Engineer: The target is a Roadblock/LAMTOR2 domain protein from an unclassified Rhizobacter, possibly just one domain of it. Its site spans strands, loops and neighbouring helices, and the binder is a nanobody, numbered sequentially along its chain.

Target: MKSEPVARRLNDLMDQPGITGCALVDTDTGLIWLSSGQVPDDRIWEAAVSYWRLHRRQHAEFAGLGPLGAAVMYHERGVLAVLPCCSDPDILMVSLGEHRGVDWLAWQKRVREFGRFVQLHGRS

Starting nanobody: DVQLQASGGGSVQAGGSLRLSCVASQNVSDFYSLGWYRQVPGSQRERVALIFLGLTRYAGSVEGRFTISRDNAKNSIYLQMNNLKPEDSAVYYCRAVGRGVYWGQGTQVTVSS

In silico complex, binder last:
Amino acid sequence: MKSEPVARRLNDLMDQPGITGCALVDTDTGLIWLSSGQVPDDRIWEAAVSYWRLHRRQHAEFAGLGPLGAAVMYHERGVLAVLPCCSDPDILMVSLGEHRGVDWLAWQKRVREFGRFVQLHGRS
Amino acid sequence: DVQLQASGGGSVQAGGSLRLSCVASQNVSDFYSLGWYRQVPGSQRERVALIFLGLTRYAGSVEGRFTISRDNAKNSIYLQMNNLKPEDSAVYYCRAVGRGVYWGQGTQVTVSS
């Protein structure tokens, strides 16, 4: 098992204009597995996952909408996106980027493709 | 299918050490996630240590005391447990994830004060 192809692919995602940083965060523990790009403080990754976990704890209140597929939080000076990436372990990709210049729906699709890559190539 | 055989548990005094082993029936390099979990009766199974993406991560309660490792030639993963405490007493399970999720049968660790 090795991380080099996955880390390279994560860095390649950073070629997306407007994305400034991203991290693979363990949903259960909040620990960072890999990250790429510039981050002012890695506590932002853990904090973002805490909101995801809060929503999961309140699952019954949202059951009619189905599972949470993405959490995109628009801040004054940036956008923080929390997206499912892999299962087993349960991994979220947390992304930081700009309001403009990023199609956040298209980014979600790229993250899903990345998650499939991890599961296929994280074993070699 | 995939078999995981855990061993190495036992009884030890607080401050002691144990080394757990888990032998897989297939190459451990075929799995993208390898780990050790533990369970005390009446509690949920908790993750203790994990190898994922070639990196290792530990539960905060065991950080600095436990070390997960693997030996591809022996198709094995290990958990070296040092400076054991009574709260480390549990059944320890190895886990591997590849095409499916596979668990070992567990090995009891008992730490007396």

How do they meet?

Analyst: All structures and binding effects here are computed, not measured. The binder's CDR2 loop covers a hydrophobic patch around target Trp33 and Pro89, while its Arg47 and Arg95 form salt bridges with target Asp26 and Asp88, respectively.

Engineer: The first step edits the binder's CDR1: serine 29 to aspartate and tyrosine 32 to phenylalanine. What happens?

Analyst: Predicted affinity is higher, and this becomes the working design. Without its hydroxyl, the ring loses hydrogen bonds to the backbone of target Ser87 and Asp88, but packs more widely, adding target Met1, Asp88, Val118 and Gly122. Binder Asp29 has no lasting contact, though neither edit is tested alone.

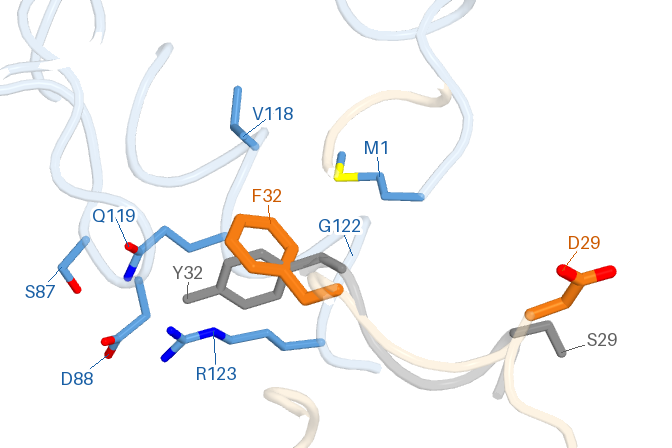
Tyrosine 32 to phenylalanine and serine 29 to aspartate near target Asp88 and Val118, with old side chains gray, new ones orange and target residues blue. Throughout, dashed lines are the polar contacts of just the one model drawn; a bond that most other predictions lack is treated as absent in the text.

Engineer: Phenylalanine 32 to glutamine, with valine 97 to isoleucine in CDR3?

Analyst: The pair is predicted to weaken binding greatly, leaving no reliable pose. Polar glutamine may be a poor substitute for the ring's broad packing, or isoleucine may crowd target Asp88.

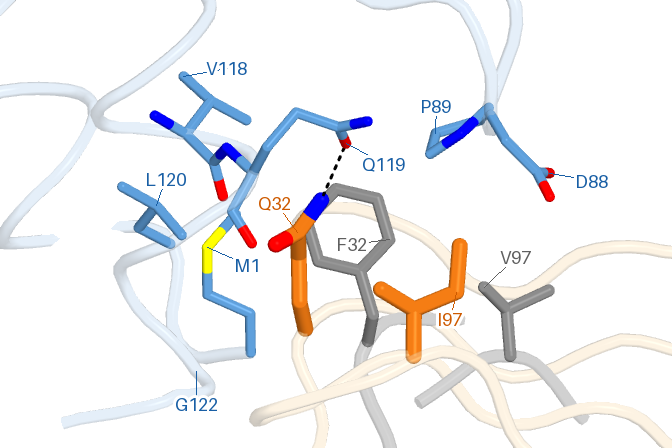
Phenylalanine 32 to glutamine and valine 97 to isoleucine near target Asp88 and Val118.

Engineer: Leucine 50 to phenylalanine, phenylalanine 52 to isoleucine, arginine 95 to histidine and glycine 98 to aspartate?

Analyst: That ranks far worse, with no trustworthy placement. It reshapes two CDR2 residues against target Trp33 and Pro89 and removes the arginine paired with target Asp88; any of these could matter.

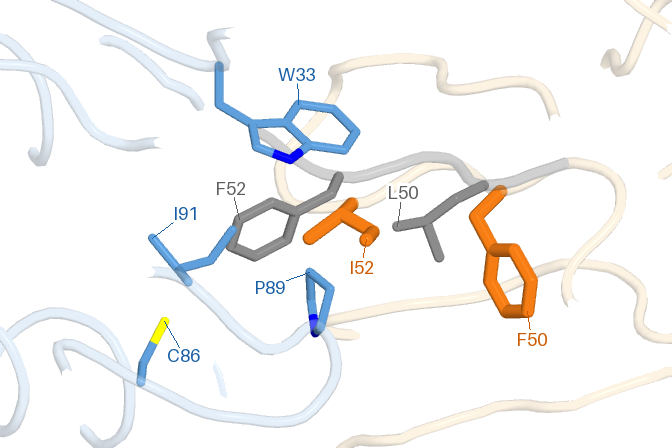
Phenylalanine 52 to isoleucine and leucine 50 to phenylalanine, overlaid on the earlier pose near target Trp33 and Pro89.

Engineer: Aspartate 30 to glutamate, phenylalanine 31 to histidine, leucine 55 to isoleucine and arginine 57 to serine?

Analyst: Predicted affinity is much lower, and the pose is uncertain. Binder Arg57 normally lies across target Leu31 and Trp33 and hydrogen-bonds to the Ile32 backbone. Serine probably cannot reach as far, but the other edits may contribute.

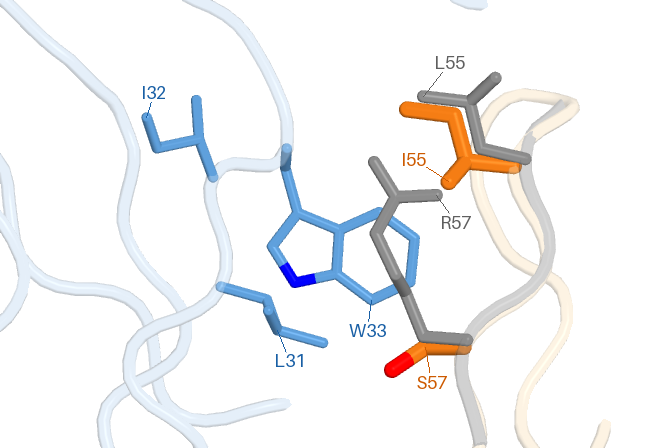
Leucine 55 to isoleucine and arginine 57 to serine, overlaid on the earlier pose near target Leu31 and Trp33.

Engineer: What about arginine 57 to serine with leucine 55 to asparagine?

Analyst: This step is predicted to be harmful. Both new residues still touch target Trp33, but position 57 loses target Leu31 and the Ile32 hydrogen bond, suggesting that length matters there.

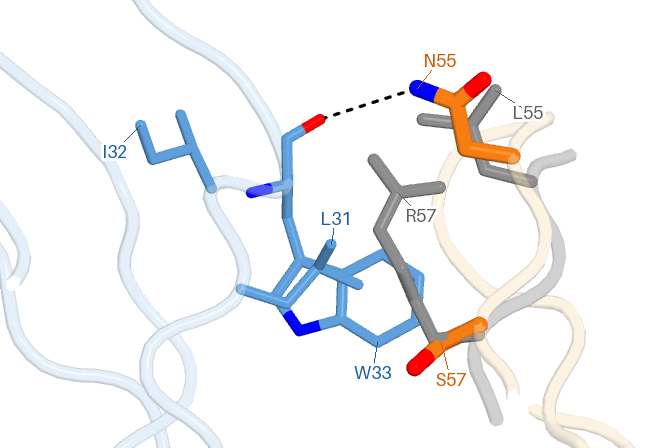
Arginine 57 to serine and leucine 55 to asparagine near target Leu31, Ile32 and Trp33.

Engineer: Phenylalanine 32 to leucine, leucine 50 to histidine, phenylalanine 52 to tyrosine and leucine 55 to arginine?

Analyst: It ranks much worse and yields no dependable pose. The CDR2 edits put polar or charged groups where hydrophobic ones cover target Trp33, a plausible cost, and position 32 loses its ring too.

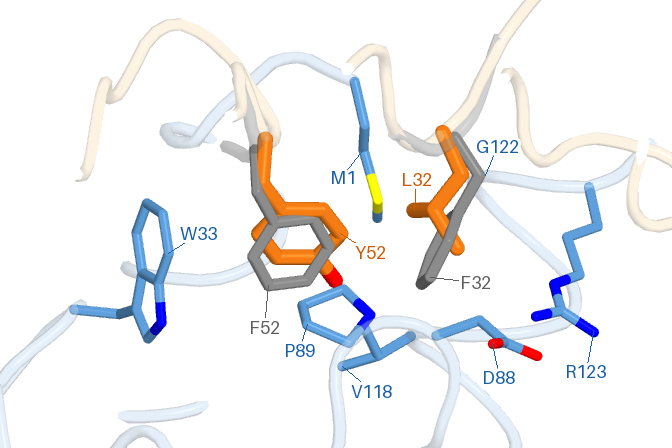
Phenylalanine 32 to leucine and phenylalanine 52 to tyrosine, overlaid on the earlier pose near target Trp33 and Val118.

Engineer: Glycine 98 to leucine alone?

Analyst: The edit is predicted to strengthen binding and joins the working design. Glycine only grazes target Arg123, whereas leucine packs against it, probably along its carbon stem, and adds a hydrogen bond through the backbone. Binder Phe32 also reaches target Cys86.

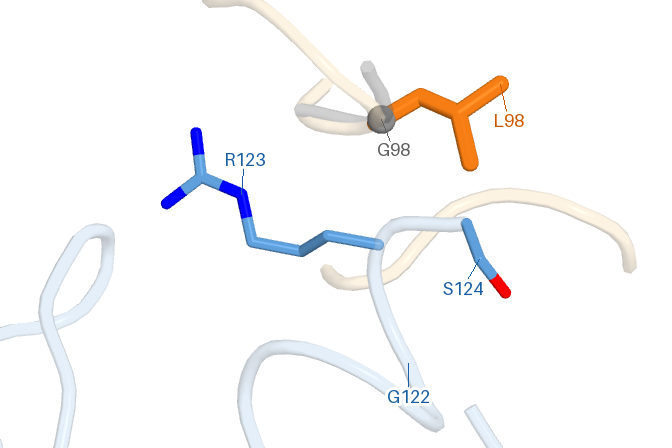
Glycine 98 to leucine near target Gly122, Arg123 and Ser124.

Engineer: Valine 101 to glycine?

Analyst: Predicted affinity is far lower, with no convincing pose. The valine hardly meets target Asp88, so contacts don't explain this; glycine may loosen CDR3 in this setting.

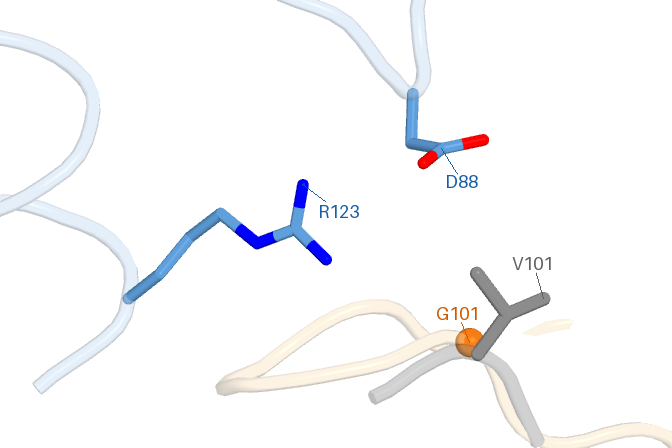
Valine 101 to glycine, overlaid on the earlier pose near target Asp88 and Arg123.

Engineer: Phenylalanine 52 to methionine, valine 97 to leucine, leucine 98 to isoleucine and arginine 99 to asparagine?

Analyst: The set is predicted to be very harmful, and the binder's placement is unclear. It removes the ring against target Trp33, Pro89 and Ile91 while reshaping the packing on target Arg123, so the cause is unresolved.

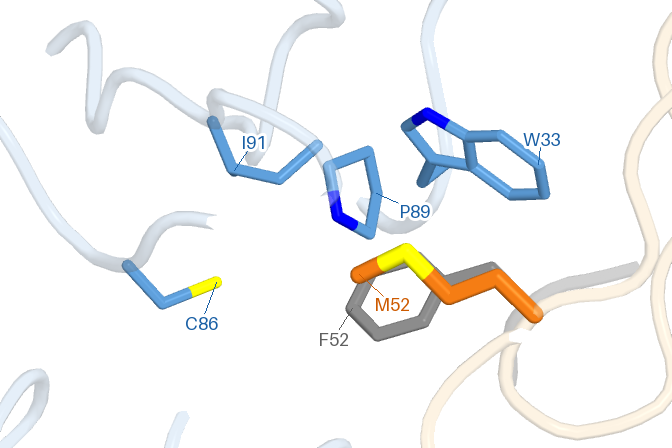
Phenylalanine 52 to methionine, overlaid on the earlier pose near target Trp33, Pro89 and Ile91.

Engineer: Just leucine 50 to valine?

Analyst: Even that ranks far worse, without a credible pose. Valine is hydrophobic too, but shorter and branched near the backbone, so it probably cannot fill leucine's space against target Trp33 and Pro89.

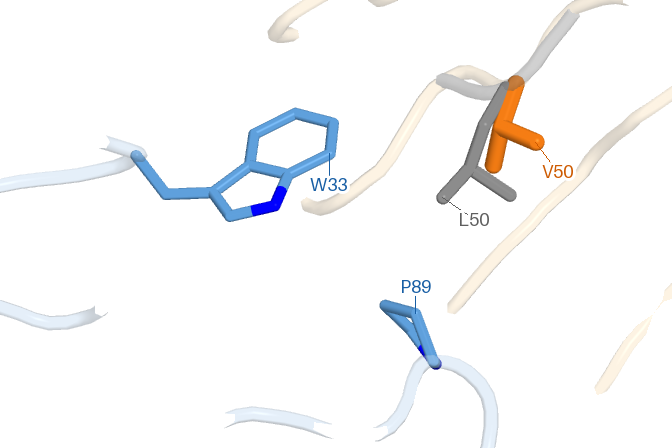
Leucine 50 to valine, overlaid on the earlier pose near target Trp33 and Pro89.

Engineer: In CDR3, valine 97 to threonine, arginine 99 to aspartate, glycine 100 to aspartate and valine 101 to glycine?

Analyst: Together they are predicted to be helpful, and all enter the working design, even the glycine that ranks far worse alone. Binder Thr97 keeps target Asp88 but loses Arg123, and neither new aspartate holds a contact. The gains lie in CDR1: Asp29 forms a salt bridge with target Lys2, while Val28 and Phe31 hydrogen-bond through their backbones to the target's terminal Ser124. The effect looks indirect, and no single edit can take credit.

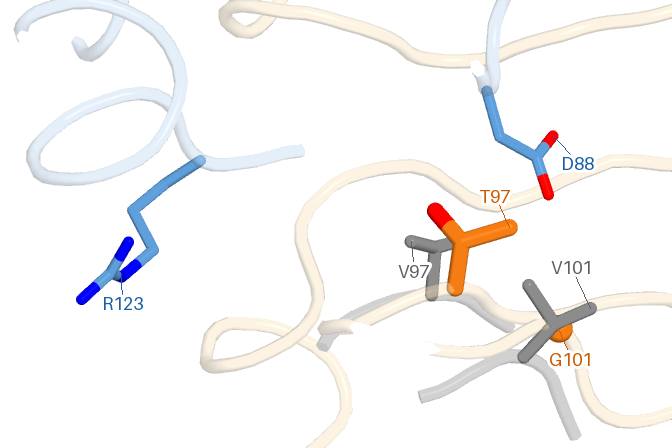
Valine 97 to threonine and valine 101 to glycine near target Asp88 and Arg123.

Engineer: Phenylalanine 31 to serine?

Analyst: It is predicted to weaken binding sharply, and no firm pose emerges. Phe31 bonds to target Ser124 through its backbone, which serine retains, so the bulky side chain may serve to hold CDR1 in shape.

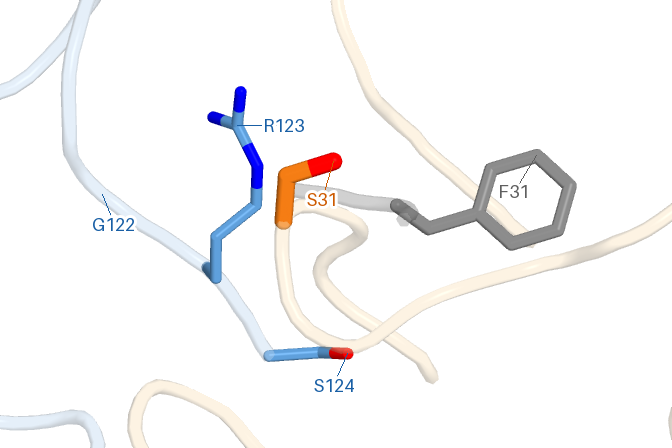
Phenylalanine 31 to serine, overlaid on the earlier pose near target Arg123 and Ser124.

Engineer: Phenylalanine 32 to methionine?

Analyst: Predicted affinity is much lower. The ring packs against target Cys86, Asp88, Pro89, Val118, Gln119 and Gly122; methionine keeps only Gln119, and CDR1's bonds to target Ser124 disappear. A new salt bridge from binder Asp99 to target Arg123 does not compensate. A flexible chain seems unable to replace the flat ring.

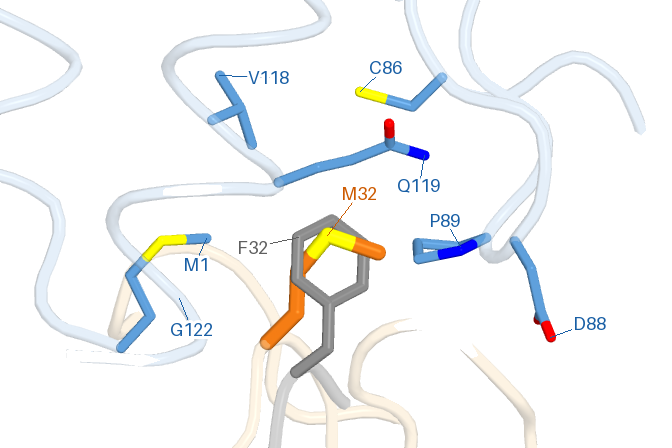
Phenylalanine 32 to methionine near target Cys86, Pro89, Val118 and Gln119.

Engineer: Arginine 57 to glutamine and arginine 95 to asparagine?

Analyst: This ranks far worse. Binder Gln57 preserves the arginine's contacts, whereas Asn95 loses the salt bridge to target Asp88, making it the likelier cause. CDR1 also loses bonds to target Lys2 and Ser124.

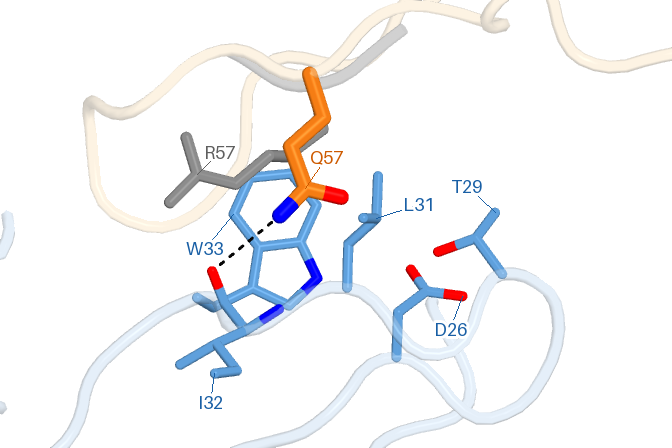
Arginine 57 to glutamine near target Leu31, Ile32 and Trp33.

Engineer: Phenylalanine 31 to isoleucine, leucine 34 to glutamate, leucine 53 to isoleucine and threonine 97 to valine?

Analyst: The step is predicted to be harmless but no better, so the working design stays. Binder Ile31 keeps a backbone bond to target Ser124, while Glu34 loses touch with it. Binder Ile53 loses backbone bonds but adds target Trp33, and binder Asp30 gains target Arg123. Gains and losses may cancel.

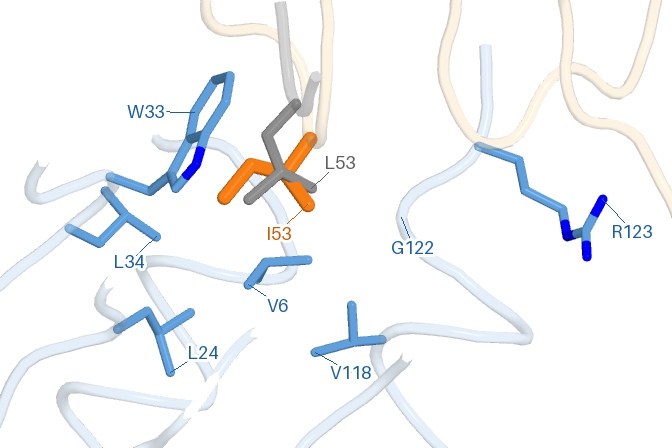
Leucine 53 to isoleucine near target Val6, Trp33 and Leu34.

Engineer: Phenylalanine 31 to tyrosine, phenylalanine 52 to valine, leucine 53 to threonine and arginine 95 to lysine?

Analyst: These are predicted to be strongly harmful, leaving the pose in doubt. Smaller residues at 52 and 53 probably cover target Trp33, Val6 and Leu34 poorly, though the other edits may share the cost.

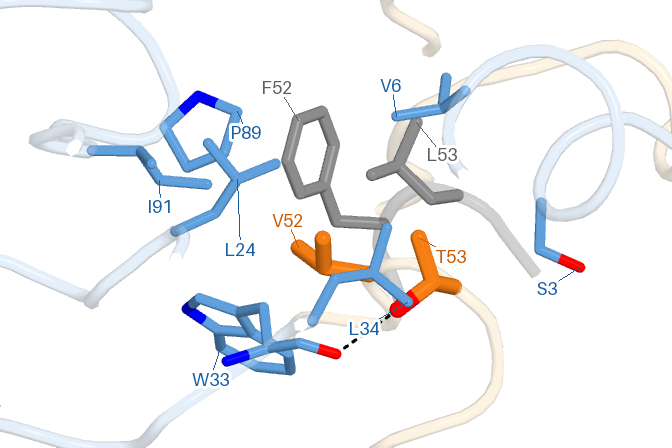
Leucine 53 to threonine and phenylalanine 52 to valine near target Val6, Trp33 and Leu34.

Engineer: And leucine 53 to isoleucine by itself?

Analyst: Alone, it ranks worse. Isoleucine still packs against target Val6 and Leu34, but its backbone bond shifts from target Arg123 to Gly122, and binder Val28, Phe32 and Ile51 lose contacts with target Ser124. The different branching may displace the target's tail, a cost perhaps offset in the earlier combination.

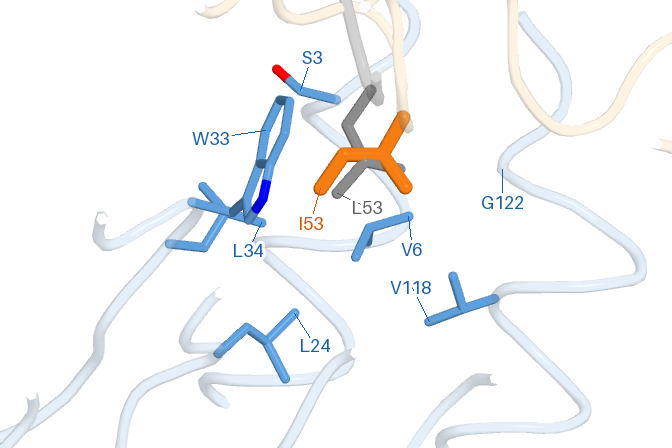
Leucine 53 to isoleucine near target Ser3, Val6, Leu34 and Gly122.

Engineer: Phenylalanine 32 to tyrosine and isoleucine 51 to aspartate?

Analyst: Predicted affinity is far lower. Binder Tyr32 regains its hydrogen bonds to target Ser87 and Asp88 but loses Cys86 and Val118. Binder Asp51 gives up isoleucine's packing on target Ser124, perhaps repelled by the terminal carboxylate.

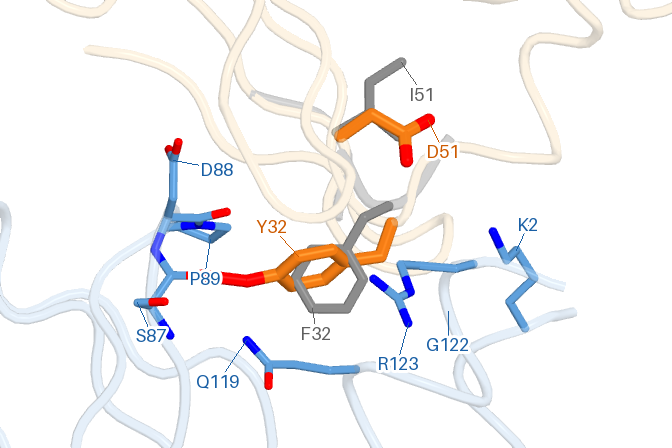
Phenylalanine 32 to tyrosine and isoleucine 51 to aspartate near target Ser87, Asp88 and Gly122.

Engineer: Phenylalanine 32 to tyrosine, leucine 53 to isoleucine, arginine 57 to tyrosine and threonine 97 to valine?

Analyst: The combination ranks much worse. Binder Tyr32 again misses target Cys86 and Val118, and Tyr57 adds packing on target Thr29 but loses the Ile32 hydrogen bond. A new salt bridge from binder Arg47 to target Asp28 does not make up the difference.

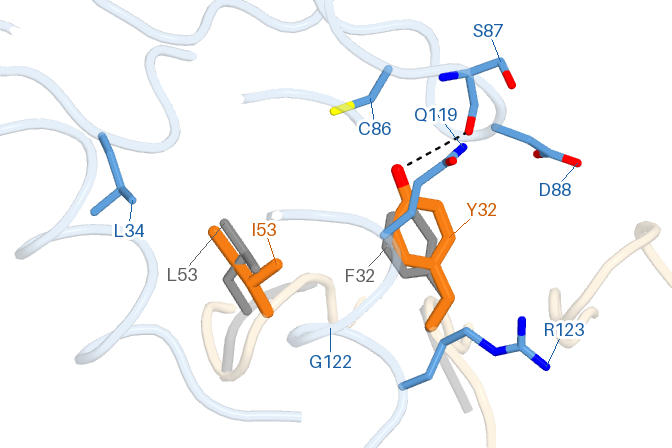
Phenylalanine 32 to tyrosine and leucine 53 to isoleucine near target Leu34, Ser87 and Gly122.

Engineer: Which design is best overall?

Analyst: The working design, carrying Asp29, Phe32, Thr97, Leu98, Asp99, Asp100 and Gly101. It ranks far better than the start, with a confidently predicted interface.

Final nanobody: DVQLQASGGGSVQAGGSLRLSCVASQNVDDFFSLGWYRQVPGSQRERVALIFLGLTRYAGSVEGRFTISRDNAKNSIYLQMNNLKPEDSAVYYCRATLDDGYWGQGTQVTVSS

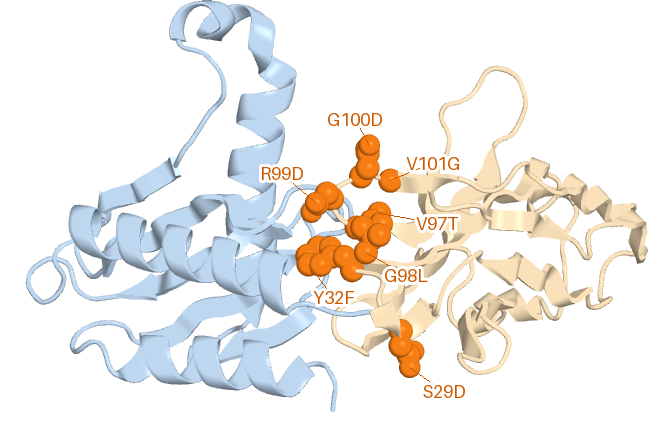
The whole final complex, with the target pale blue, the binder pale orange and side chains that differ from the start as orange spheres.

Engineer: What does this target want from a binder?

Analyst: The predictions favor closely fitted hydrophobic side chains: binder Phe32 between target Pro89 and Val118, Leu50 and Phe52 against target Trp33, and Leu53 against target Val6 and Leu34. Around these, they favor a long side chain at binder position 57 that can hydrogen-bond, and complementary charges, with binder Arg95, Arg47 and Asp29 facing target Asp88, Asp26 and Lys2, respectively.

They also favor a bulky residue at binder position 31, CDR1 backbone bonds to target Ser124, and leucine over glycine at 98, although its contact with target Arg123 does not persist in the final model. They argue against shrinking the hydrophobic residues, making them polar, or giving up packing at 32 for a hydroxyl's hydrogen bonds. Edits at binder positions 53 and 101 need judging alongside the edits that accompany them.